Client: The target is an Hsp20/alpha crystallin family protein from Halobacteria: MSANGSAEPASFPFPTQVVYEASAERLRAAVDVAPAAMDDVTVEVGSRRLRFAVDRAGTDGHLGDETTTTDDQTLERTVTPLPPGLEFGADRHAFYNNGVLTVSLETES

The starting nanobody is: QVQLQESGGGLVQAGGSLRLSCTTSGFTFSRNHMSWFRQAPGEEREFVGEISASEGITRYADSVKGRFTISRDNAKNTFYLQMNSLKTEDTAVYYCARSLLFGSSDGDEDDYGPWGQGTQVTVSS

Backbone model:
């Protein structure tokens, strides 16, 4: 049992794929966050919620925003990707490599 | 250049309190999850607790729940560990770190970094 929807909302323009692998009791996600750096990307995992956040510094640059302090713009997406009755377990891992964020989460009932 | 610097460690008697600080630079502090770990001599580094960026949600290891509280001050790029009802078992070097993933319970080093240099806490009986 795999492949839930992976559509990106308009406010989160990073290609995202979320797959629940029921036989492995594990949820996997990948987000192409390029060109964001590792320290601009975070993940939050609750009992059923998975939230991605990507900071985007004033990418308009000084040409488009003269007042530019570096008040960053955070782009967020939250999903609740598990069937009813399941929660995320204790084995939770995230990995960033060259603009790709990978998340692997144990599930339990 | 990302830097994290812990301070506030010291010697305290059991039952006492201590507050640690972690001051940061080189990244957007207010948008990052932050964590405390500790390491006693001869032990592996152990998760203590963390605070999320987005809503200030905290979580703690079972061994410190109810005694330790994490807070943050975004104006100072600093977050804190308030330690109350200290026990001799709390003796360790305490480290702060940035967390890639808020909610990890396994403490995998790939989920964290960069790290501070550590501050010693010693709890005497």
């Amino acid at each position: 049992m795999s492949a839930n929807g992976s559509a990106e909302p308009a406010s989160f323009p990073f290609p995202t794929q979320v797959v629940y692998e029921a036989s492995a009791e594990r949820l996997r996600a990948a987000v192409d966050v390029a060109p964001a750096a590792m320290d601009d990307v975070t993940v939050e995992v609750g009992s059923r919620r998975l939230r991605f956040a990507v900071d985007r510094a004033g990418t308009d640059g000084h040409l488009g925003d003269e007042t530019t302090t570096t008040d960053d713009q955070t782009l967020e997406r939250t999903v609740t990707p598990l069937p009813p009755g399941l929660e995320f377990g204790a084995d939770r891992h995230a990995f960033y490599n060259n603009g790709v964020l990978t998340v692997s989460l144990e599930t339990e009932s | 250049q990302v830097q994290l610097q812990e301070s506030g460690g010291g010697l305290v008697q059991a039952g006492g309190s201590l507050r640690l600080s972690c001051t940061t630079s080189g990244f957007t502090f207010s948008r990052n999850h932050m964590s405390w770990f500790r390491q006693a001599p001869g032990e592996e580094r152990e998760f203590v607790g963390e605070i999320s960026a987005s809503e200030g949600i905290t979580r703690y290891a079972d061994s410190v729940k109810g005694r330790f509280t994490i807070s943050r001050d975004n104006a100072k790029n600093t977050f804190y560990l308030q330690m109350n009802s200290l026990k001799t078992e709390d003796t360790a070097v305490y480290y702060c770190a940035r967390s890639l993933l808020f909610g990890s319970s396994d403490g995998d080093e790939d989920d964290y970094g960069p790290w501070g240099q550590g501050t010693q806490v010693t709890v005497s009986s």

Consultant: Every structure and outcome here comes from computation, with nothing measured at the bench.

Client: Numbering sequentially along each chain, is D111→N in the binder's CDR3 likely to harm binding?

Consultant: No, it is predicted to help, and becomes the reference. D111 hydrogen-bonds to target H93 and the backbone of A94, whereas N111 only grazes target M38 and A94. Binder S105 gains a backbone hydrogen bond with target R92, so the loop may settle better.

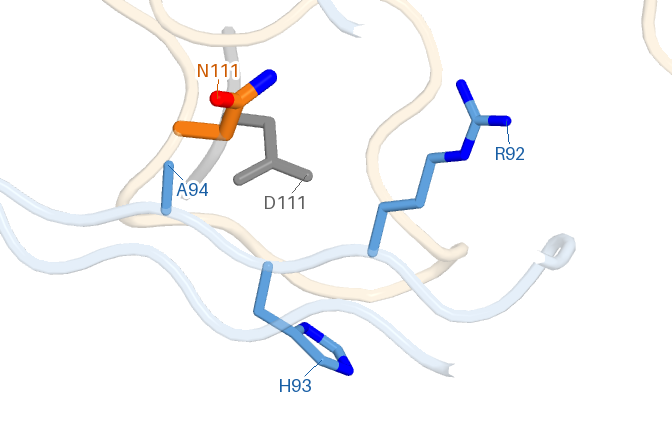
D111→N, with the old side chain gray, the new one orange, and target R92, H93 and A94 blue. Here and below, any dashes link polar atoms that lie close in one sampled model; the description keeps to bonds found in a majority of the models.

Client: Does the CDR3 variant R98→E bind less well than the reference?

Consultant: Yes, far less well in the prediction, so R98 stays. Arginine hydrogen-bonds to the backbone of target M38 and V41 and rests against D39. Glutamate loses those bonds and puts a negative charge beside D39, which probably repels it.

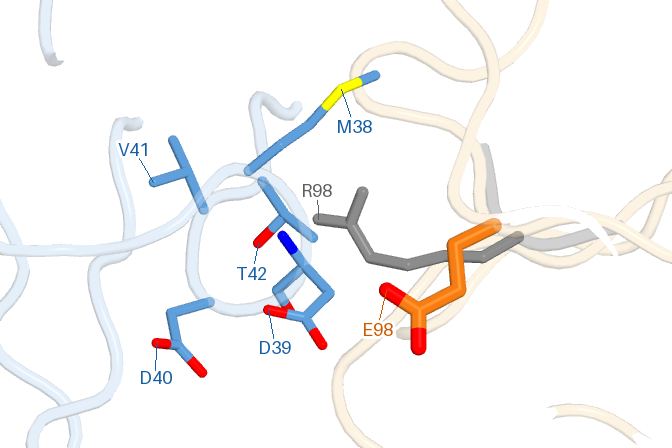
R98→E beside target M38, D39 and V41.

Client: Might R31→Q in CDR1 be expected to bind more poorly?

Consultant: No, predicted binding is similar, and the swap is not kept. R31 hydrogen-bonds to target T74, while glutamine merely brushes T42, R51 and T74. That bond seems dispensable, or is offset by a new contact between binder V2 and target D39.

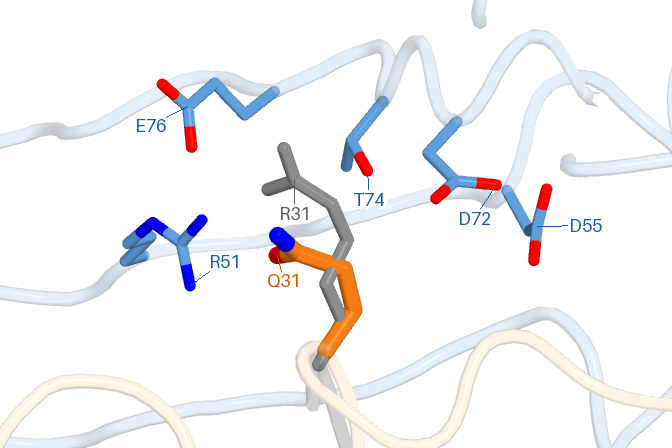
R31→Q near target R51, D55 and T74.

Client: What affinity change is expected for L100→F in CDR3?

Consultant: A predicted decrease, so leucine stays. It lies against target M38, V41, A94, F95 and L101, and its backbone hydrogen-bonds with that of V43. Phenylalanine retains all this and adds target Y96. The contacts don't explain the loss, though the ring may be too bulky.

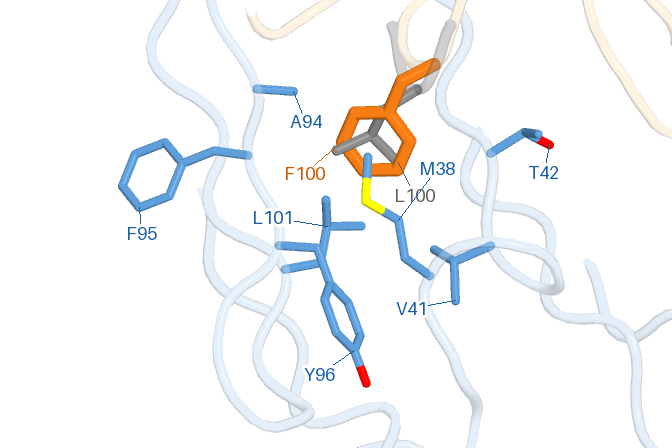
L100→F among target M38, V41, A94, F95, Y96 and L101.

Client: Is R31→H in CDR1, together with G107→N in CDR3, likely to be harmful?

Consultant: No, the pair is predicted to be beneficial, and both enter the reference. H31 preserves the hydrogen bond to target T74 and adds one to D55, which it also leans against. N107 lightly touches target H93, where glycine has no lasting contact. Histidine's two ring nitrogens suit such polar partners, but neither swap can be credited alone.

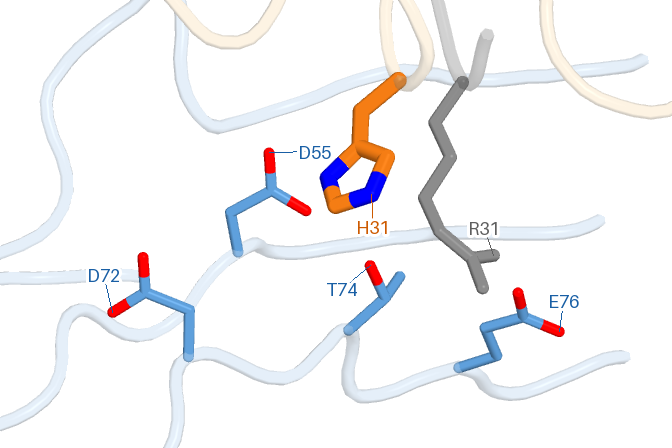
R31→H with target D55 and T74.

Client: Does the CDR1 variant F27→T bind less well?

Consultant: No, it is modelled to bind about as well, and the reference stands. F27 rests on target D39, while threonine only skims D39, D40 and D55. Binder V2 picks up contact with D39, including a hydrogen bond from its own backbone, which may compensate.

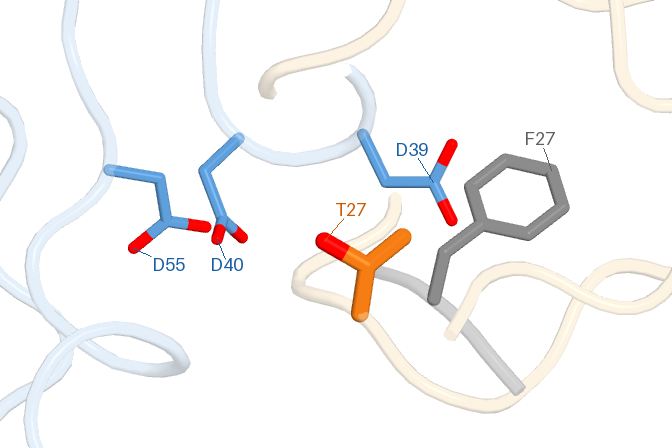
F27→T near target D39, D40 and D55.

Client: Might S52→Y in CDR2 plus R98→W in CDR3 bind more poorly?

Consultant: Yes, far poorer binding is expected, and neither is kept. In the reference, S52 grazes target E44 and R98 bonds to the backbone of target M38 and V41. The variant cannot be placed reliably, so its contacts are unknown. Either large ring, or both, could be responsible.

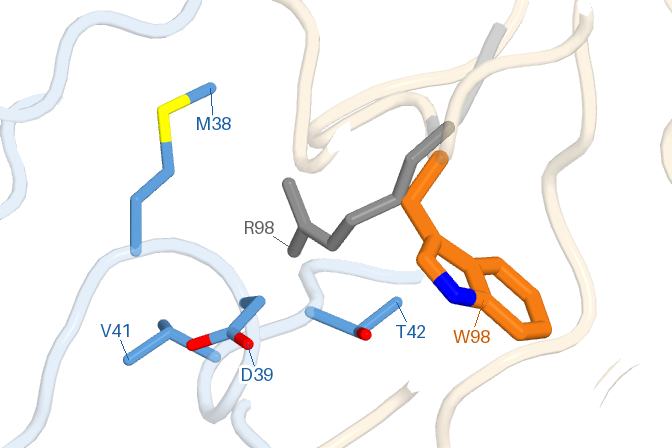
R98→W, from the variant also carrying S52→Y, with target M38, D39 and V41.

Client: What is the expected affinity change for H33→W in CDR1?

Consultant: A large predicted decrease, so H33 stays. Histidine lies against target T42 and E44 and hydrogen-bonds to the backbone of V43. Tryptophan yields no trustworthy bound arrangement, perhaps because its larger ring cannot fit so close to that strand.

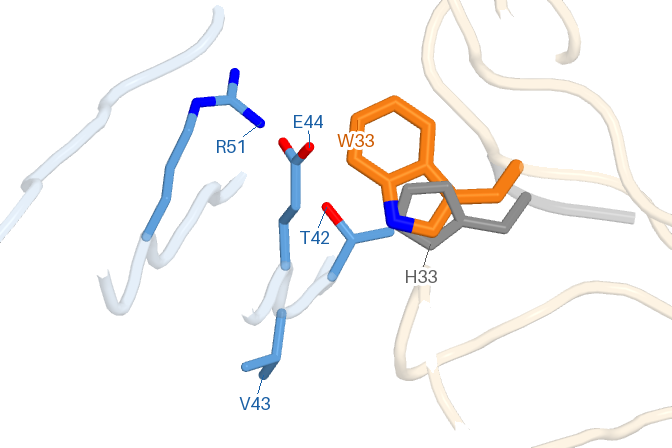
H33→W beside target T42, V43 and E44.

Client: Is L101→Y in the binder's CDR3 likely to be harmful?

Consultant: Yes, it is predicted to be very harmful, and is dropped. Leucine nestles against target V43, V45 and A94, whereas the tyrosine variant's position is uncertain. This nonpolar patch plausibly has trouble accommodating a longer, hydroxyl-tipped ring.

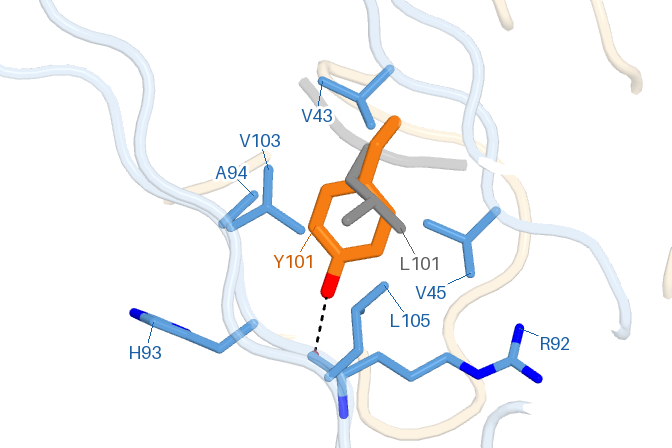
Binder L101→Y with target V43, V45 and A94.

Client: Does the L100→A variant bind less well than the reference?

Consultant: No, about as well by prediction, and the reference is unchanged. Alanine keeps the contact with target M38 and the backbone bond with V43, but gives up leucine's other packing. Elsewhere, binder N32 and L101 gain contacts while F27 and H31 lose some. Given the phenylalanine result, backbone pairing may matter more here than a large side chain.

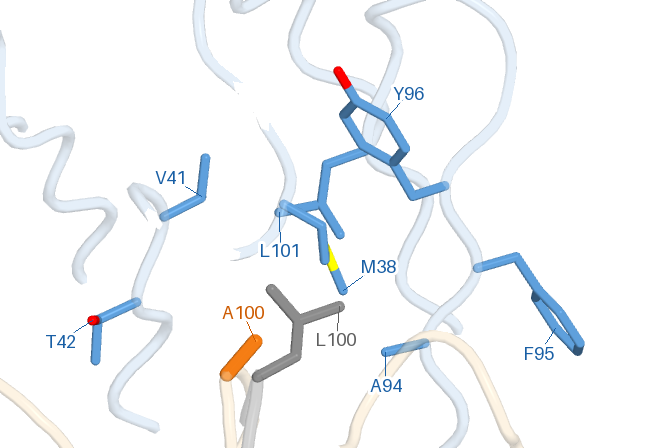
L100→A among target M38, V41, A94 and F95.

Client: Might S52→H in CDR2 be expected to weaken binding?

Consultant: No, similar binding is expected, and S52 stays. Histidine makes fuller contact with target E44 than serine does. However, binder S54 loses its hydrogen bond to E44, F102 its backbone bond with target V43, and H33 its contact with target T42. Gains and losses seem to cancel.

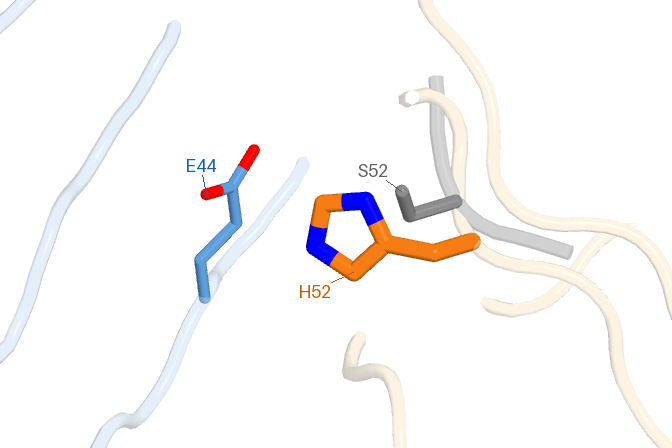
S52→H beside target E44.

Client: What affinity change is expected for N111→F in CDR3?

Consultant: A computed decrease, so N111 remains. Phenylalanine presses against target M38 and F95, where asparagine hardly touches the surface. Meanwhile binder H31 loses its hold on target D55, and F27 on target D39. The added packing may come at the expense of CDR1's fit.

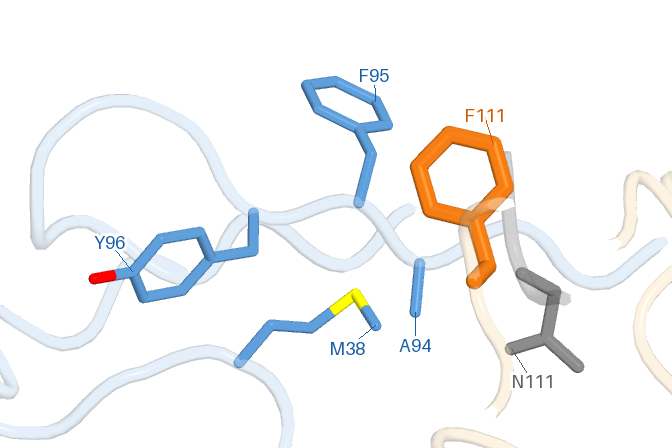
N111→F near target M38, A94 and F95.

Client: Is R98→W with N107→Q, both in CDR3, likely to be harmful?

Consultant: Yes, harm is predicted, and neither is carried forward. Neither new side chain holds a stable contact, so R98's bonds to the backbone of target M38 and V41 disappear, as does N107's light touch on target H93. Both variants containing W98 fare poorly, which casts suspicion on it, though neither isolates it.

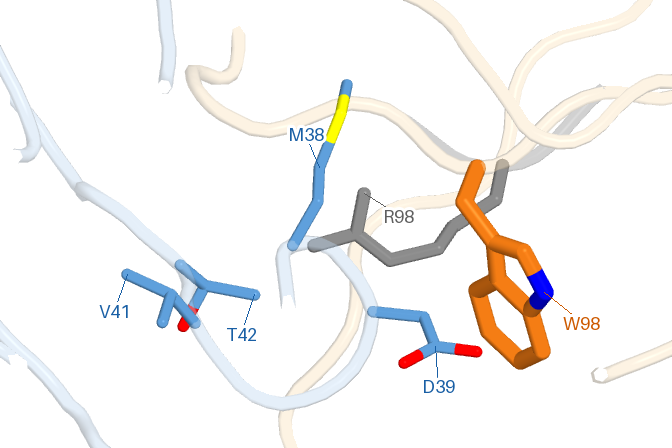
R98→W, from the variant also carrying N107→Q, with target M38, D39 and V41.

Client: Does the R98→K variant bind less well?

Consultant: No, it is predicted to bind better, and becomes the reference. Like arginine, lysine contacts target D39 and bonds to the backbone of V41, but it trades the bond to M38 for one to T42. Binder N32 also bonds to T42, while binder V2 and P114 meet D39. A slimmer side chain that is still positive may suit this spot beside an acidic residue.

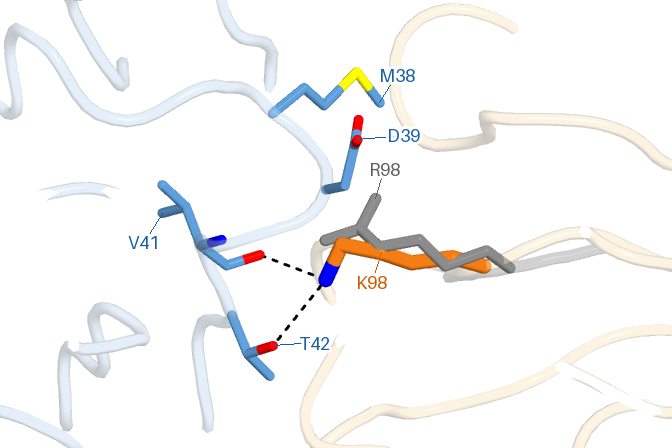
R98→K with target M38, D39, V41 and T42.

Client: Might F29→V in CDR1 be expected to bind more poorly?

Consultant: No, better binding is expected, and the swap joins the reference. Neither residue makes a consistent target contact, so there is no direct explanation. Binder H31 regains its packing against target D55, which suggests an indirect effect on the loop's shape.

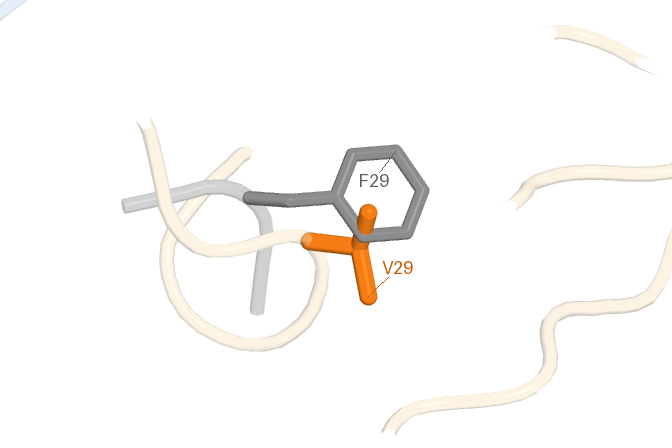
F29→V, with no target residue close enough to be drawn.

Client: What is the expected affinity change for binder L101→I?

Consultant: None to speak of in the prediction, so leucine stays. Isoleucine covers the same target V43, V45 and A94, though it loses contact with R92. Set against tyrosine, this suggests that the patch favors an aliphatic side chain of about leucine's size.

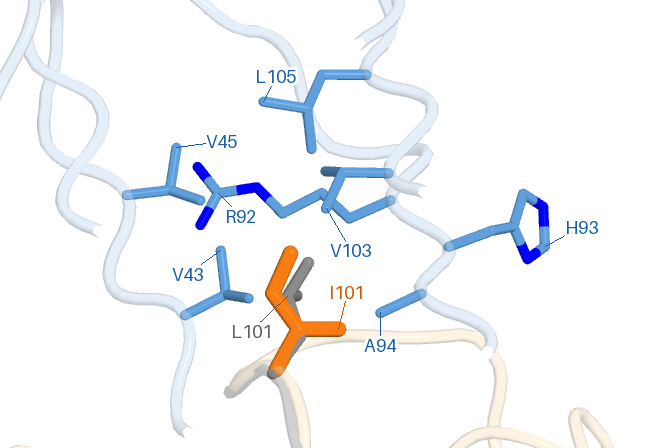
Binder L101→I with target V43, V45, R92 and A94.

Client: Which design comes out best overall?

Consultant: The one carrying F29→V, R31→H, R98→K, G107→N and D111→N. It is predicted to bind far better than the starting nanobody, and its interface is modelled with confidence.

Its sequence is: QVQLQESGGGLVQAGGSLRLSCTTSGFTVSHNHMSWFRQAPGEEREFVGEISASEGITRYADSVKGRFTISRDNAKNTFYLQMNSLKTEDTAVYYCAKSLLFGSSDNDEDNYGPWGQGTQVTVSS

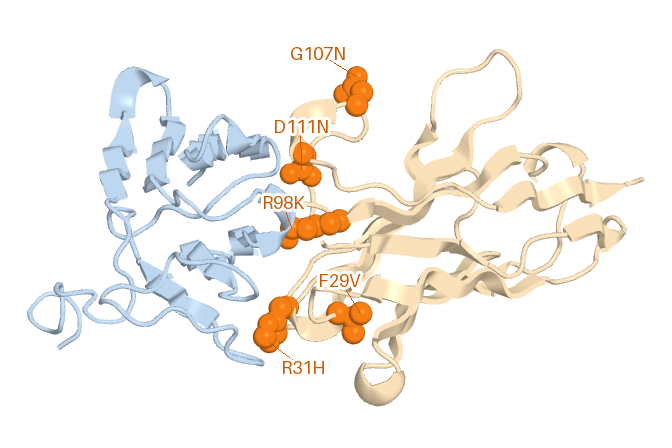
The whole final complex, with the target pale blue, the binder pale orange, and side chains that differ from the start as orange spheres.

Client: What does this target want from a binder?

Consultant: The predictions favor a close fit along the target strand from V41 to V45, carried mainly by binder positions 33, 98, 100 and 101. Histidine at 33 bonds to that strand's backbone. Position 98 does best with a positive hydrogen-bond donor beside target D39, lysine ahead of arginine. Position 100 pairs its backbone with target V43 and accepts leucine or alanine, while 101 takes leucine or isoleucine against target V43, V45 and A94.

Around that core, they favor valine at binder position 29, asparagine over aspartate or phenylalanine at 111, and H31 reaching target D55 and T74, although its benefit appears only together with N107. They argue against a negative charge at 98 and against large aromatic replacements at 33, 100, 101 and probably 98, even where a ring adds contact.